# Designing a minibinder against a Cellvibrionales pyrophosphokinase

The target is 2-amino-4-hydroxy-6-hydroxymethyldihydropteridine pyrophosphokinase from Cellvibrionales.

Target sequence: MHINNEEKNHVIISVGSNIDPLPNIKKSQEILSLETTFILAADSIETTPVGYLNQANFFNTAFFVSTNLPYEDFNLSLKTIENTMGRKRGPIKAGPRIIDLDIIIWNEYIITEDYYNFEYVSIPVNQIINDMSLVINRIRKNSK

Starting binder sequence: MEKYTFTLNLDGQEMVVTATISKKGDKYKVEPVIVESPEKITERQRERIKKAVKKLVEELSKQ

Predicted structure:
Amino acid sequence: MHINNEEKNHVIISVGSNIDPLPNIKKSQEILSLETTFILAADSIETTPVGYLNQANFFNTAFFVSTNLPYEDFNLSLKTIENTMGRKRGPIKAGPRIIDLDIIIWNEYIITEDYYNFEYVSIPVNQIINDMSLVINRIRKNSK
Amino acid sequence: MEKYTFTLNLDGQEMVVTATISKKGDKYKVEPVIVESPEKITERQRERIKKAVKKLVEELSKQ
Repeated sequence: MHINNEEKNHVIISVGSNIDPLPNIKKSQEILSLETTFILAADSIETTPVGYLNQANFFNTAFFVSTNLPYEDFNLSLKTIENTMGRKRGPIKAGPRIIDLDIIIWNEYIITEDYYNFEYVSIPVNQIINDMSLVINRIRKNSK
Repeated sequence: MEKYTFTLNLDGQEMVVTATISKKGDKYKVEPVIVESPEKITERQRERIKKAVKKLVEELSKQ
């Protein structure tokens, strides 16, 4: 698929929810479709929580979008969507979530180790990578 | 499925390419292609890597 690259950033977002998850994932997709060029969503998978295990299972997916916003502005927009949908930050960082939206791949670069550390991230993200035939870059750090 | 790792030296930069290739029915599926490099790869280098992986898949399909 040929994507118009005129000053657009291509973003793969990890998506998770364990509070009314399928409607809330769909609502986040609808909001992003108004704010971005929405390209593709991966299939959802059901996963066990990481960290704080006393909560419901998550449903996880990934979105592929394009945006004219630079990284920090787009990341802020994702946080705004989370807050608008009612995410509250309690004392437990990994607690229950109406919606999580995390940037994993920015312009075909892996920007977080979460991609390598968690299957709930990598499985949906890999579906997008493969469906879009992307070549993903990881910058190897040699400094000691 | 089989994981193929090979090294390319492009423009003086050593790149480690990992392609995971599996056979699903009569077709080969590649998922994903990850390139480890010391610096950000260029679009030209990205296209050369895509061609190298395509050739690998074509050679596997002949066997």

All structures and outcomes here come from a structural model, so they are plausible predictions that no experiment has checked.

## Variant 1: E36D+S37A+P38G

Binder Glu36, on strand 3, forms a salt bridge with target Arg138. In the following loop, Ser37 hydrogen-bonds to target Asn137 and pairs its backbone with Arg138 and Arg140, while Pro38 grazes target Ile139 and Arg140.

Predicted binding is greatly reduced, and the starting design remains the running best. No reliable complex emerges, so the new contacts are unknown. A shorter acid, a missing hydroxyl and a flexible glycine may together loosen this segment.

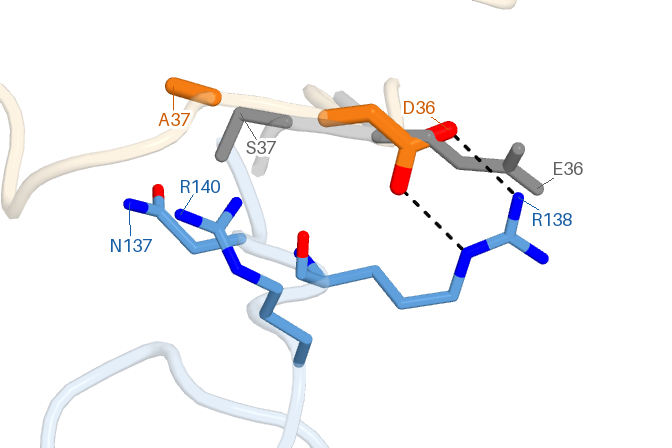
S37A and E36D near target Asn137, Arg138 and Arg140, with old side chains gray, new ones orange and target residues blue. The close-ups each come from a single predicted structure, whose polar contacts are dashed; the description keeps to bonds found in a majority of the models.

## Variant 2: I34Y+E39I

Binder Ile34, on strand 3, rests against target Ile136. Loop residue Glu39 only brushes target Asn137 and Ile139.

The pair sharply reduces predicted binding and leaves the binder's placement uncertain. Tyrosine may be too bulky for the isoleucine's site, or the loop may suffer from exchanging a charge for a hydrophobic group.

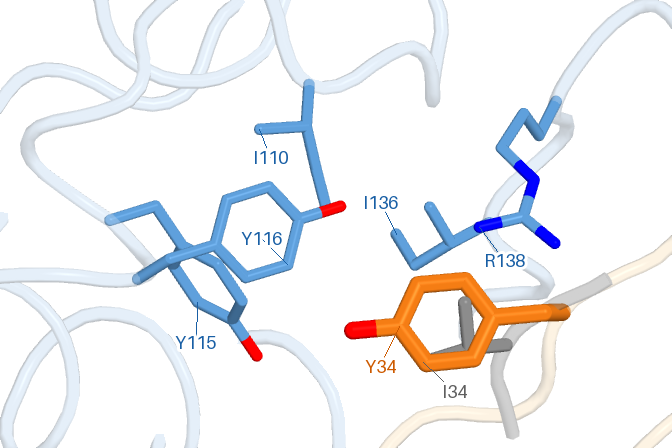
I34Y with target Ile110, Tyr115, Tyr116, Ile136 and Arg138.

## Variant 3: E31I+P38G+I41P

On strand 3, binder Glu31 lies against target Asn130. In the loop, Pro38 makes its light contacts, and Ile41 leans on target Asn137 while its backbone hydrogen-bonds to that residue and Tyr109.

Predicted binding falls steeply, with no trustworthy arrangement of the chains. Removing one proline and adding another may reshape the loop. P38G is shared with variant 1 but has not been tested alone.

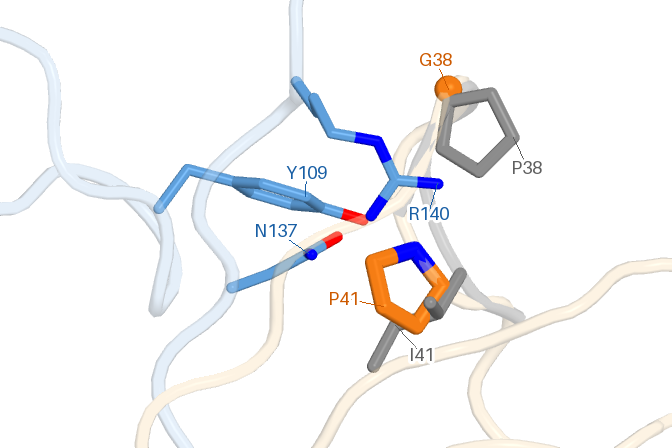
I41P and P38G, overlaid on the earlier design's pose, with target Tyr109, Asn137 and Arg140.

## Variant 4: S22K+S37A+I41P

Binder Ser22, on strand 2, has no lasting contact with the target. Ser37 and Ile41 both hydrogen-bond to target Asn137.

This variant is predicted to bind far more weakly, and the model cannot place it with confidence. Alanine lacks a hydroxyl and proline lacks a backbone NH, so the loop may lose hydrogen bonds that it needs in this setting.

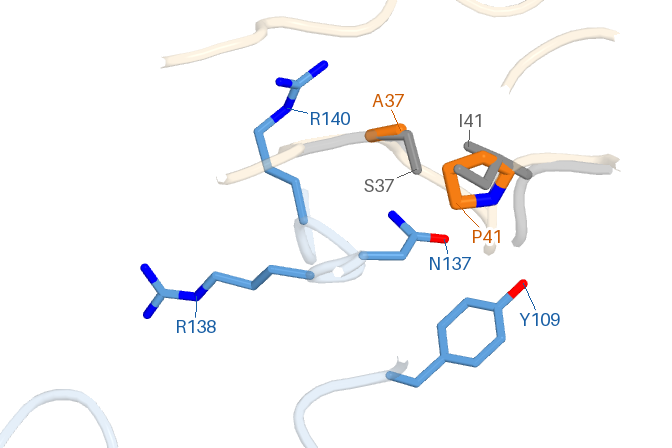
S37A and I41P, superimposed on the earlier design's pose, beside target Tyr109, Asn137, Arg138 and Arg140.

## Variant 5: E39S+R46H

Binder Glu39 is peripheral. Arg46, on helix 1, packs against target Glu108 and Val135, forming a salt bridge with the first and a hydrogen bond to the backbone of the second.

A large reduction in predicted binding follows, without a dependable complex. Histidine is shorter than arginine and mostly neutral, so the salt bridge is a likely casualty, though E39S may also contribute.

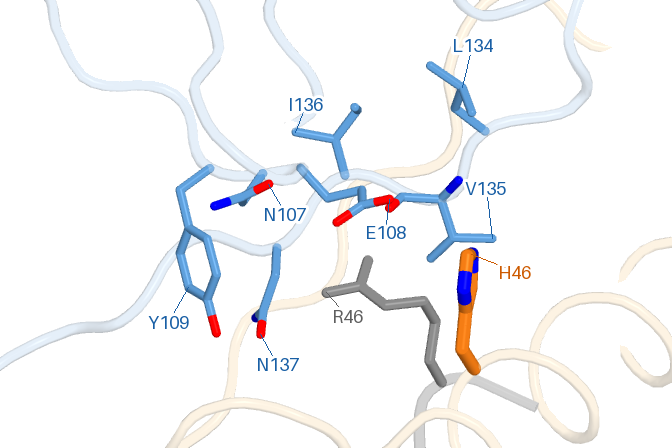
R46H among target residues including Glu108 and Val135.

## Variant 6: K29R+K40R+K50E

Binder Lys29, on strand 3, makes no consistent target contact. Lys40, in the loop, lies against target Tyr109, and Lys50, on helix 1, against target Val135.

Predicted binding is reduced, and the docking is uncertain. Two substitutions preserve charge, whereas K50E reverses it and shortens the side chain, making it a reasonable but unproven suspect.

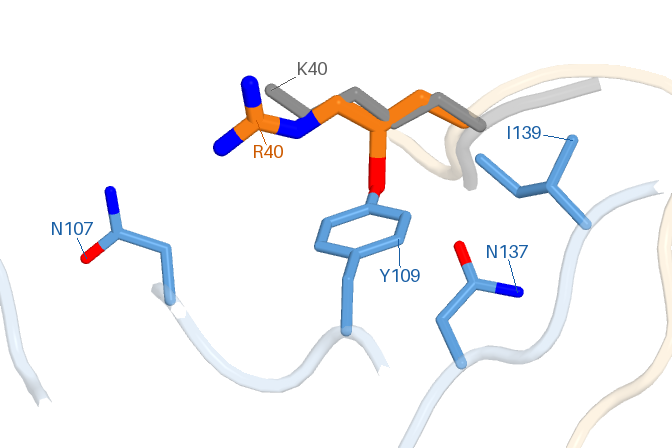
K40R with target Asn107, Tyr109, Asn137 and Ile139.

## Variant 7: P38Q+R46M+K50Y

The binder gives up its lightly touching loop proline, the arginine paired with target Glu108, and the lysine beside target Val135.

The model predicts much weaker binding and settles on no convincing complex. Methionine retains a long, flexible chain but cannot form a salt bridge. Helix 1 loses two positive charges, which may matter alongside the freer loop.

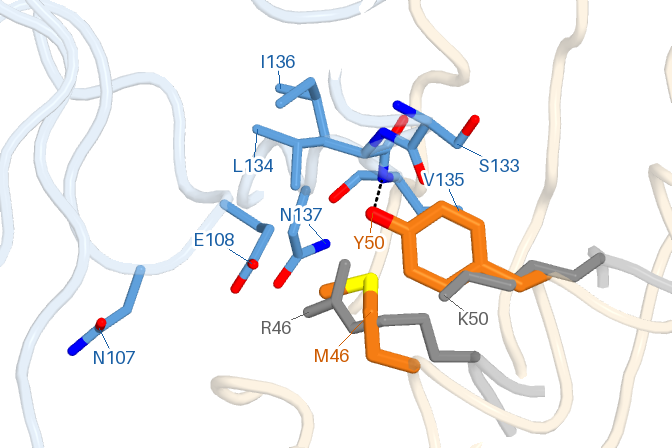
R46M and K50Y near target Glu108, Ser133 and Val135.

## Variant 8: K29R+K40N+K50E

The binder lysines of variant 6 change again, now with asparagine replacing the one against target Tyr109.

Predicted binding is greatly reduced, again with no secure placement. Only position 40 distinguishes this variant from variant 6, which fares less badly. That suggests a long, positive side chain suits the site better than a short, neutral one.

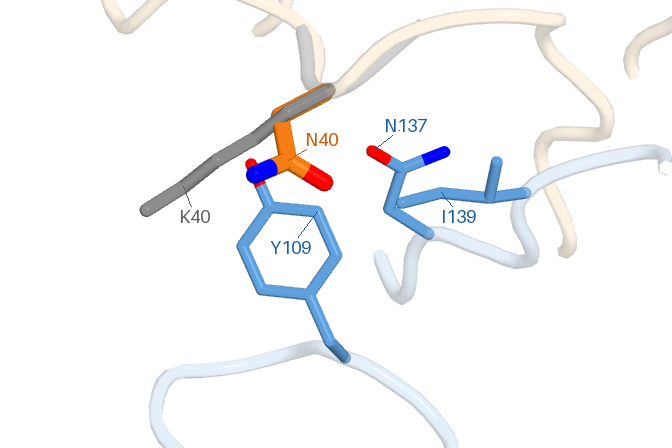
K40N, laid over the earlier design's pose, with target Tyr109, Asn137 and Ile139.

## Variant 9: E36Q+I41F

Binder Glu36 pairs with target Arg138, and Ile41 sits against target Asn137.

Together the substitutions cause a steep drop in predicted binding, and no credible complex results. Glutamine keeps glutamate's shape but removes its attraction to arginine, while phenylalanine may crowd the loop. Either could be responsible.

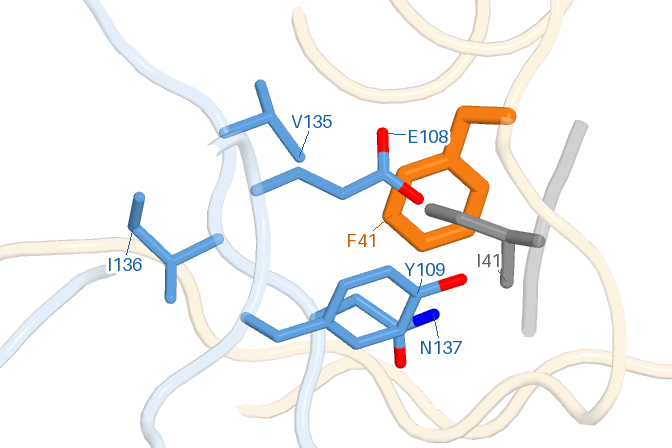
I41F beside target Glu108, Tyr109 and Asn137.

## Variant 10: V16Q+V35Y+R46H

Binder Val16, on strand 2, grazes target Arg140. Val35, on strand 3, makes backbone hydrogen bonds with target Ile136, Asn137 and Arg138. Arg46 holds the salt bridge to target Glu108.

Predicted binding is much reduced and the geometry unresolved. Tyrosine can make the same backbone bonds as valine, but its ring might push the strands apart. R46H, shared with variant 5, could also explain the loss.

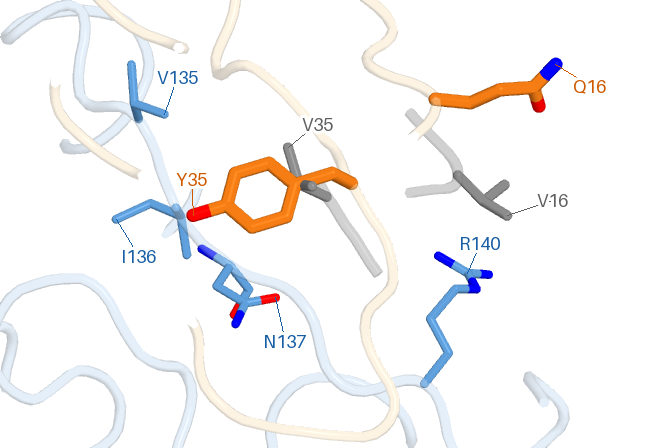
V35Y and V16Q with target Val135, Ile136, Asn137 and Arg140.

## Variant 11: V16E+V33W+E36D

Besides Val16 and Glu36, which lie by target Arg140 and Arg138 respectively, the binder changes at Val33. This strand 3 residue touches target Val135 and pairs its backbone with target Ile136.

Here predicted binding weakens greatly, with no reliable docking. Tryptophan may be too large for a position where two backbones must approach closely, although its effect is not isolated.

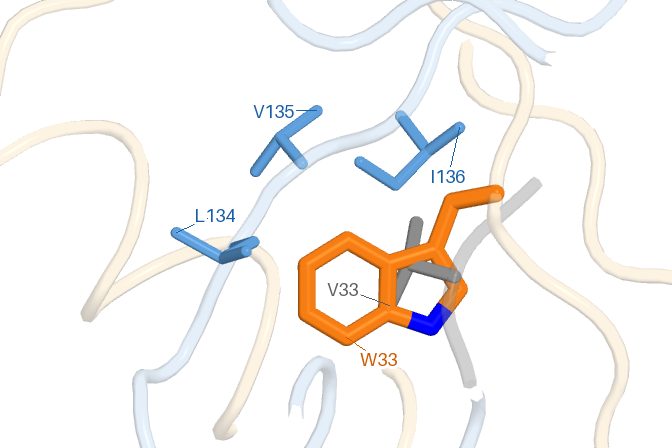
V33W next to target Leu134, Val135 and Ile136.

## Variant 12: R46Y+K50T

Both binder residues reach from helix 1 to target Val135, and Arg46 also pairs with target Glu108.

The result is a large loss of predicted binding and an uncertain complex. As in variant 7, neither replacement is positive, and threonine also tends to destabilize helices. The starting design is still the running best.

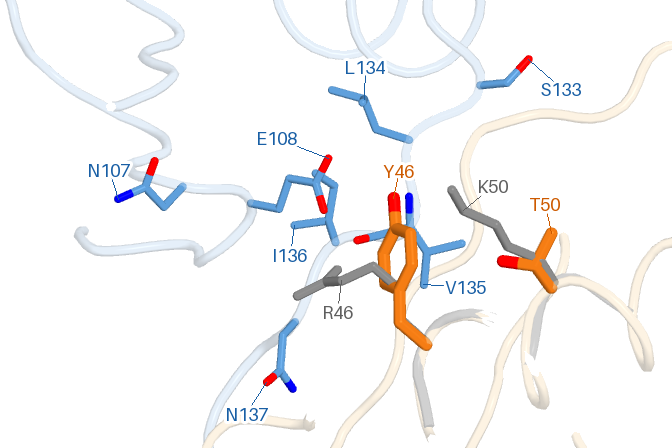
R46Y and K50T, overlaid on the earlier design's pose, near target Glu108, Ser133 and Val135.

## Variant 13: P32N+R46K

Binder Pro32, on strand 3, sits against Asn126 and Ile129 of a target helix. Arg46 contacts target Glu108 and Val135.

Predicted binding is improved, and this variant becomes the running best. Asn32 hydrogen-bonds to target Tyr115 and Asn126. Lys46 keeps the salt bridge with target Glu108, though not arginine's hold on Val135. Binder Ile34 also loses its packing against target Ile136, and binder Ile41 its bond to target Tyr109.

Asparagine offers polar groups that proline lacks, and lysine preserves the charge missing from histidine, methionine and tyrosine. Both are plausible explanations, but their contributions cannot be separated.

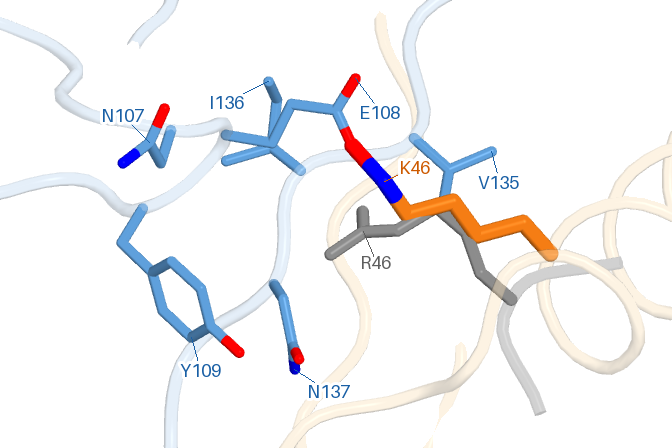
R46K with target residues including Glu108 and Val135.

## Variant 14: E31I+E36D+I41P

In the running best, binder Glu31 only skims target Asn126, Ile129 and Asn130. Glu36 lies against target Arg138 and makes a backbone hydrogen bond to Arg140. Ile41 packs against target Asn137 and bonds to it through the backbone.

The combination improves predicted binding and is carried forward. Ile31 packs against target Asn126, Asp36 forms a salt bridge with target Arg140, and Pro41 still touches target Asn137 without the hydrogen bond.

Neighboring contacts shift too. Binder Val30 gains a backbone bond to target Asn130, Pro38 settles against target Arg140, and Lys40 bonds to the backbone of target Asn107. Binder Glu14, Val35 and Ser37 lose backbone bonds to target Arg140, Asn137 and Arg138, respectively.

All three substitutions appeared earlier in variants predicted to bind far worse. Their value apparently depends on the accompanying changes, perhaps including Asn32 and Lys46.

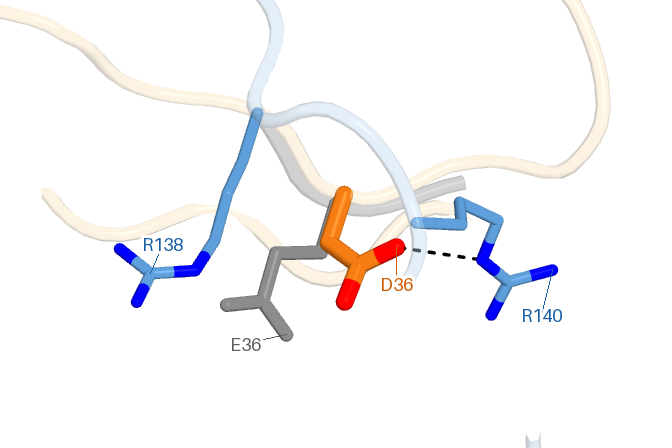
E36D with target Arg138 and Arg140.

## Variant 15: V16I+V33I+S37A

Binder Val16 now has no persistent target contact. Val33 pairs its backbone with target Ile136, and Ser37 hydrogen-bonds to target Asn137.

With predicted binding improved, this becomes the running best. Ile16 stays clear of the target, Ile33 keeps the backbone pairing, and Ala37 loses the hydrogen bond, merely brushing target Arg140.

These contacts do not explain the gain; the isoleucines might pack better within the binder. Unlike in variants 1 and 4, S37A enters a design where serine has already lost its backbone pairing, which may make it easier to replace.

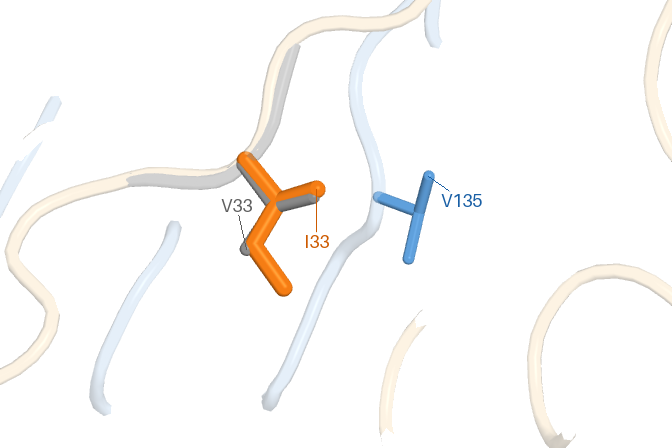
V33I beside target Val135.

## Variant 16: P38W+I49M+K50T

Binder Pro38 rests against target Arg140. On helix 1, Ile49 grazes target Val135, while Lys50 packs against target Ser133 and Val135 and hydrogen-bonds to the Ser133 backbone.

Predicted binding drops sharply, the placement becomes unreliable, and the running best stands. Threonine probably cannot match lysine's reach, and tryptophan replaces a compact, rigid residue with a bulky one.

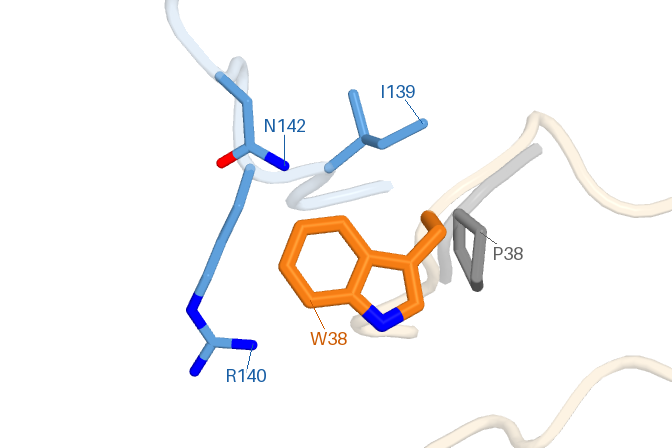
P38W near target Ile139, Arg140 and Asn142.

## Variant 17: A37L+E39D

Both binder residues lie in the loop, where Ala37 lightly touches target Arg140 and Glu39 lightly touches target Tyr109.

Predicted binding is greatly reduced, so neither substitution is kept. Leu37 and Asp39 each make a backbone hydrogen bond to target Asn137. However, binder Asp36 and Pro38 stop packing against target Arg140, and binder Lys40 loses its bond to target Asn107. The loop seems to rearrange, trading away contacts worth more than those it gains.

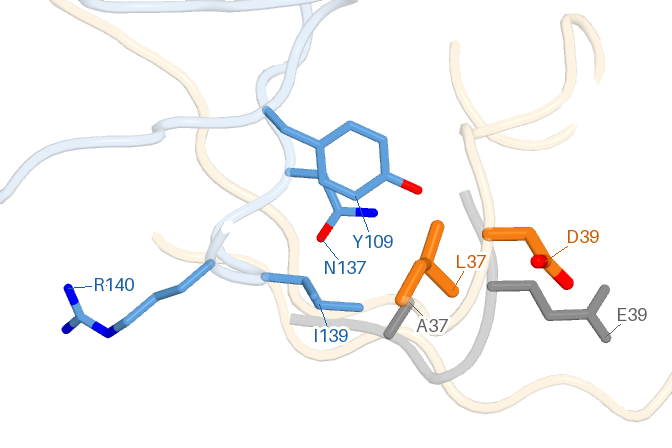
E39D and A37L with target Tyr109, Asn137, Ile139 and Arg140.

## What this target wants from a binder

The best design is variant 15, which carries V16I+E31I+P32N+V33I+E36D+S37A+I41P+R46K. Its modelled interface is confident, and its predicted binding is greatly improved over the start.

Final binder sequence: MEKYTFTLNLDGQEMIVTATISKKGDKYKVINIIVDAPEKPTERQKERIKKAVKKLVEELSKQ

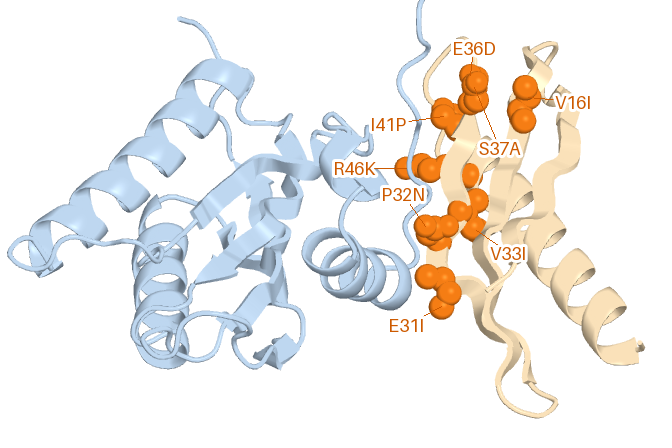
The whole final complex, with the target pale blue, the binder pale orange and side chains that differ from the start as orange spheres.

The predictions favor a binder strand that pairs, through positions 33 and 35, with the backbone of target Ile136 and Arg138. Branched aliphatic side chains suit this stretch, with binder Ile34 against target Ile110 and Arg138, and binder Val35 against target Val135. At one end, binder Ile31 packs against target Asn126, and the polar Asn32 bonds to target Tyr115 and Asn126. At the other, an acid at binder position 36 and a proline at 38 meet target Arg140.

They also favor long, positive side chains at binder positions 40, 46 and 50. The first two form salt bridges with target Glu108, and the third reaches target Ser133 and Val135.

The predictions argue against aromatic rings at binder positions 33 to 35, removing those positive charges, replacing Pro38, and combining a bulky residue at 37 with a change at 39. Since every variant combines substitutions, these preferences are inferences, and a substitution that fares poorly in one setting may suit another.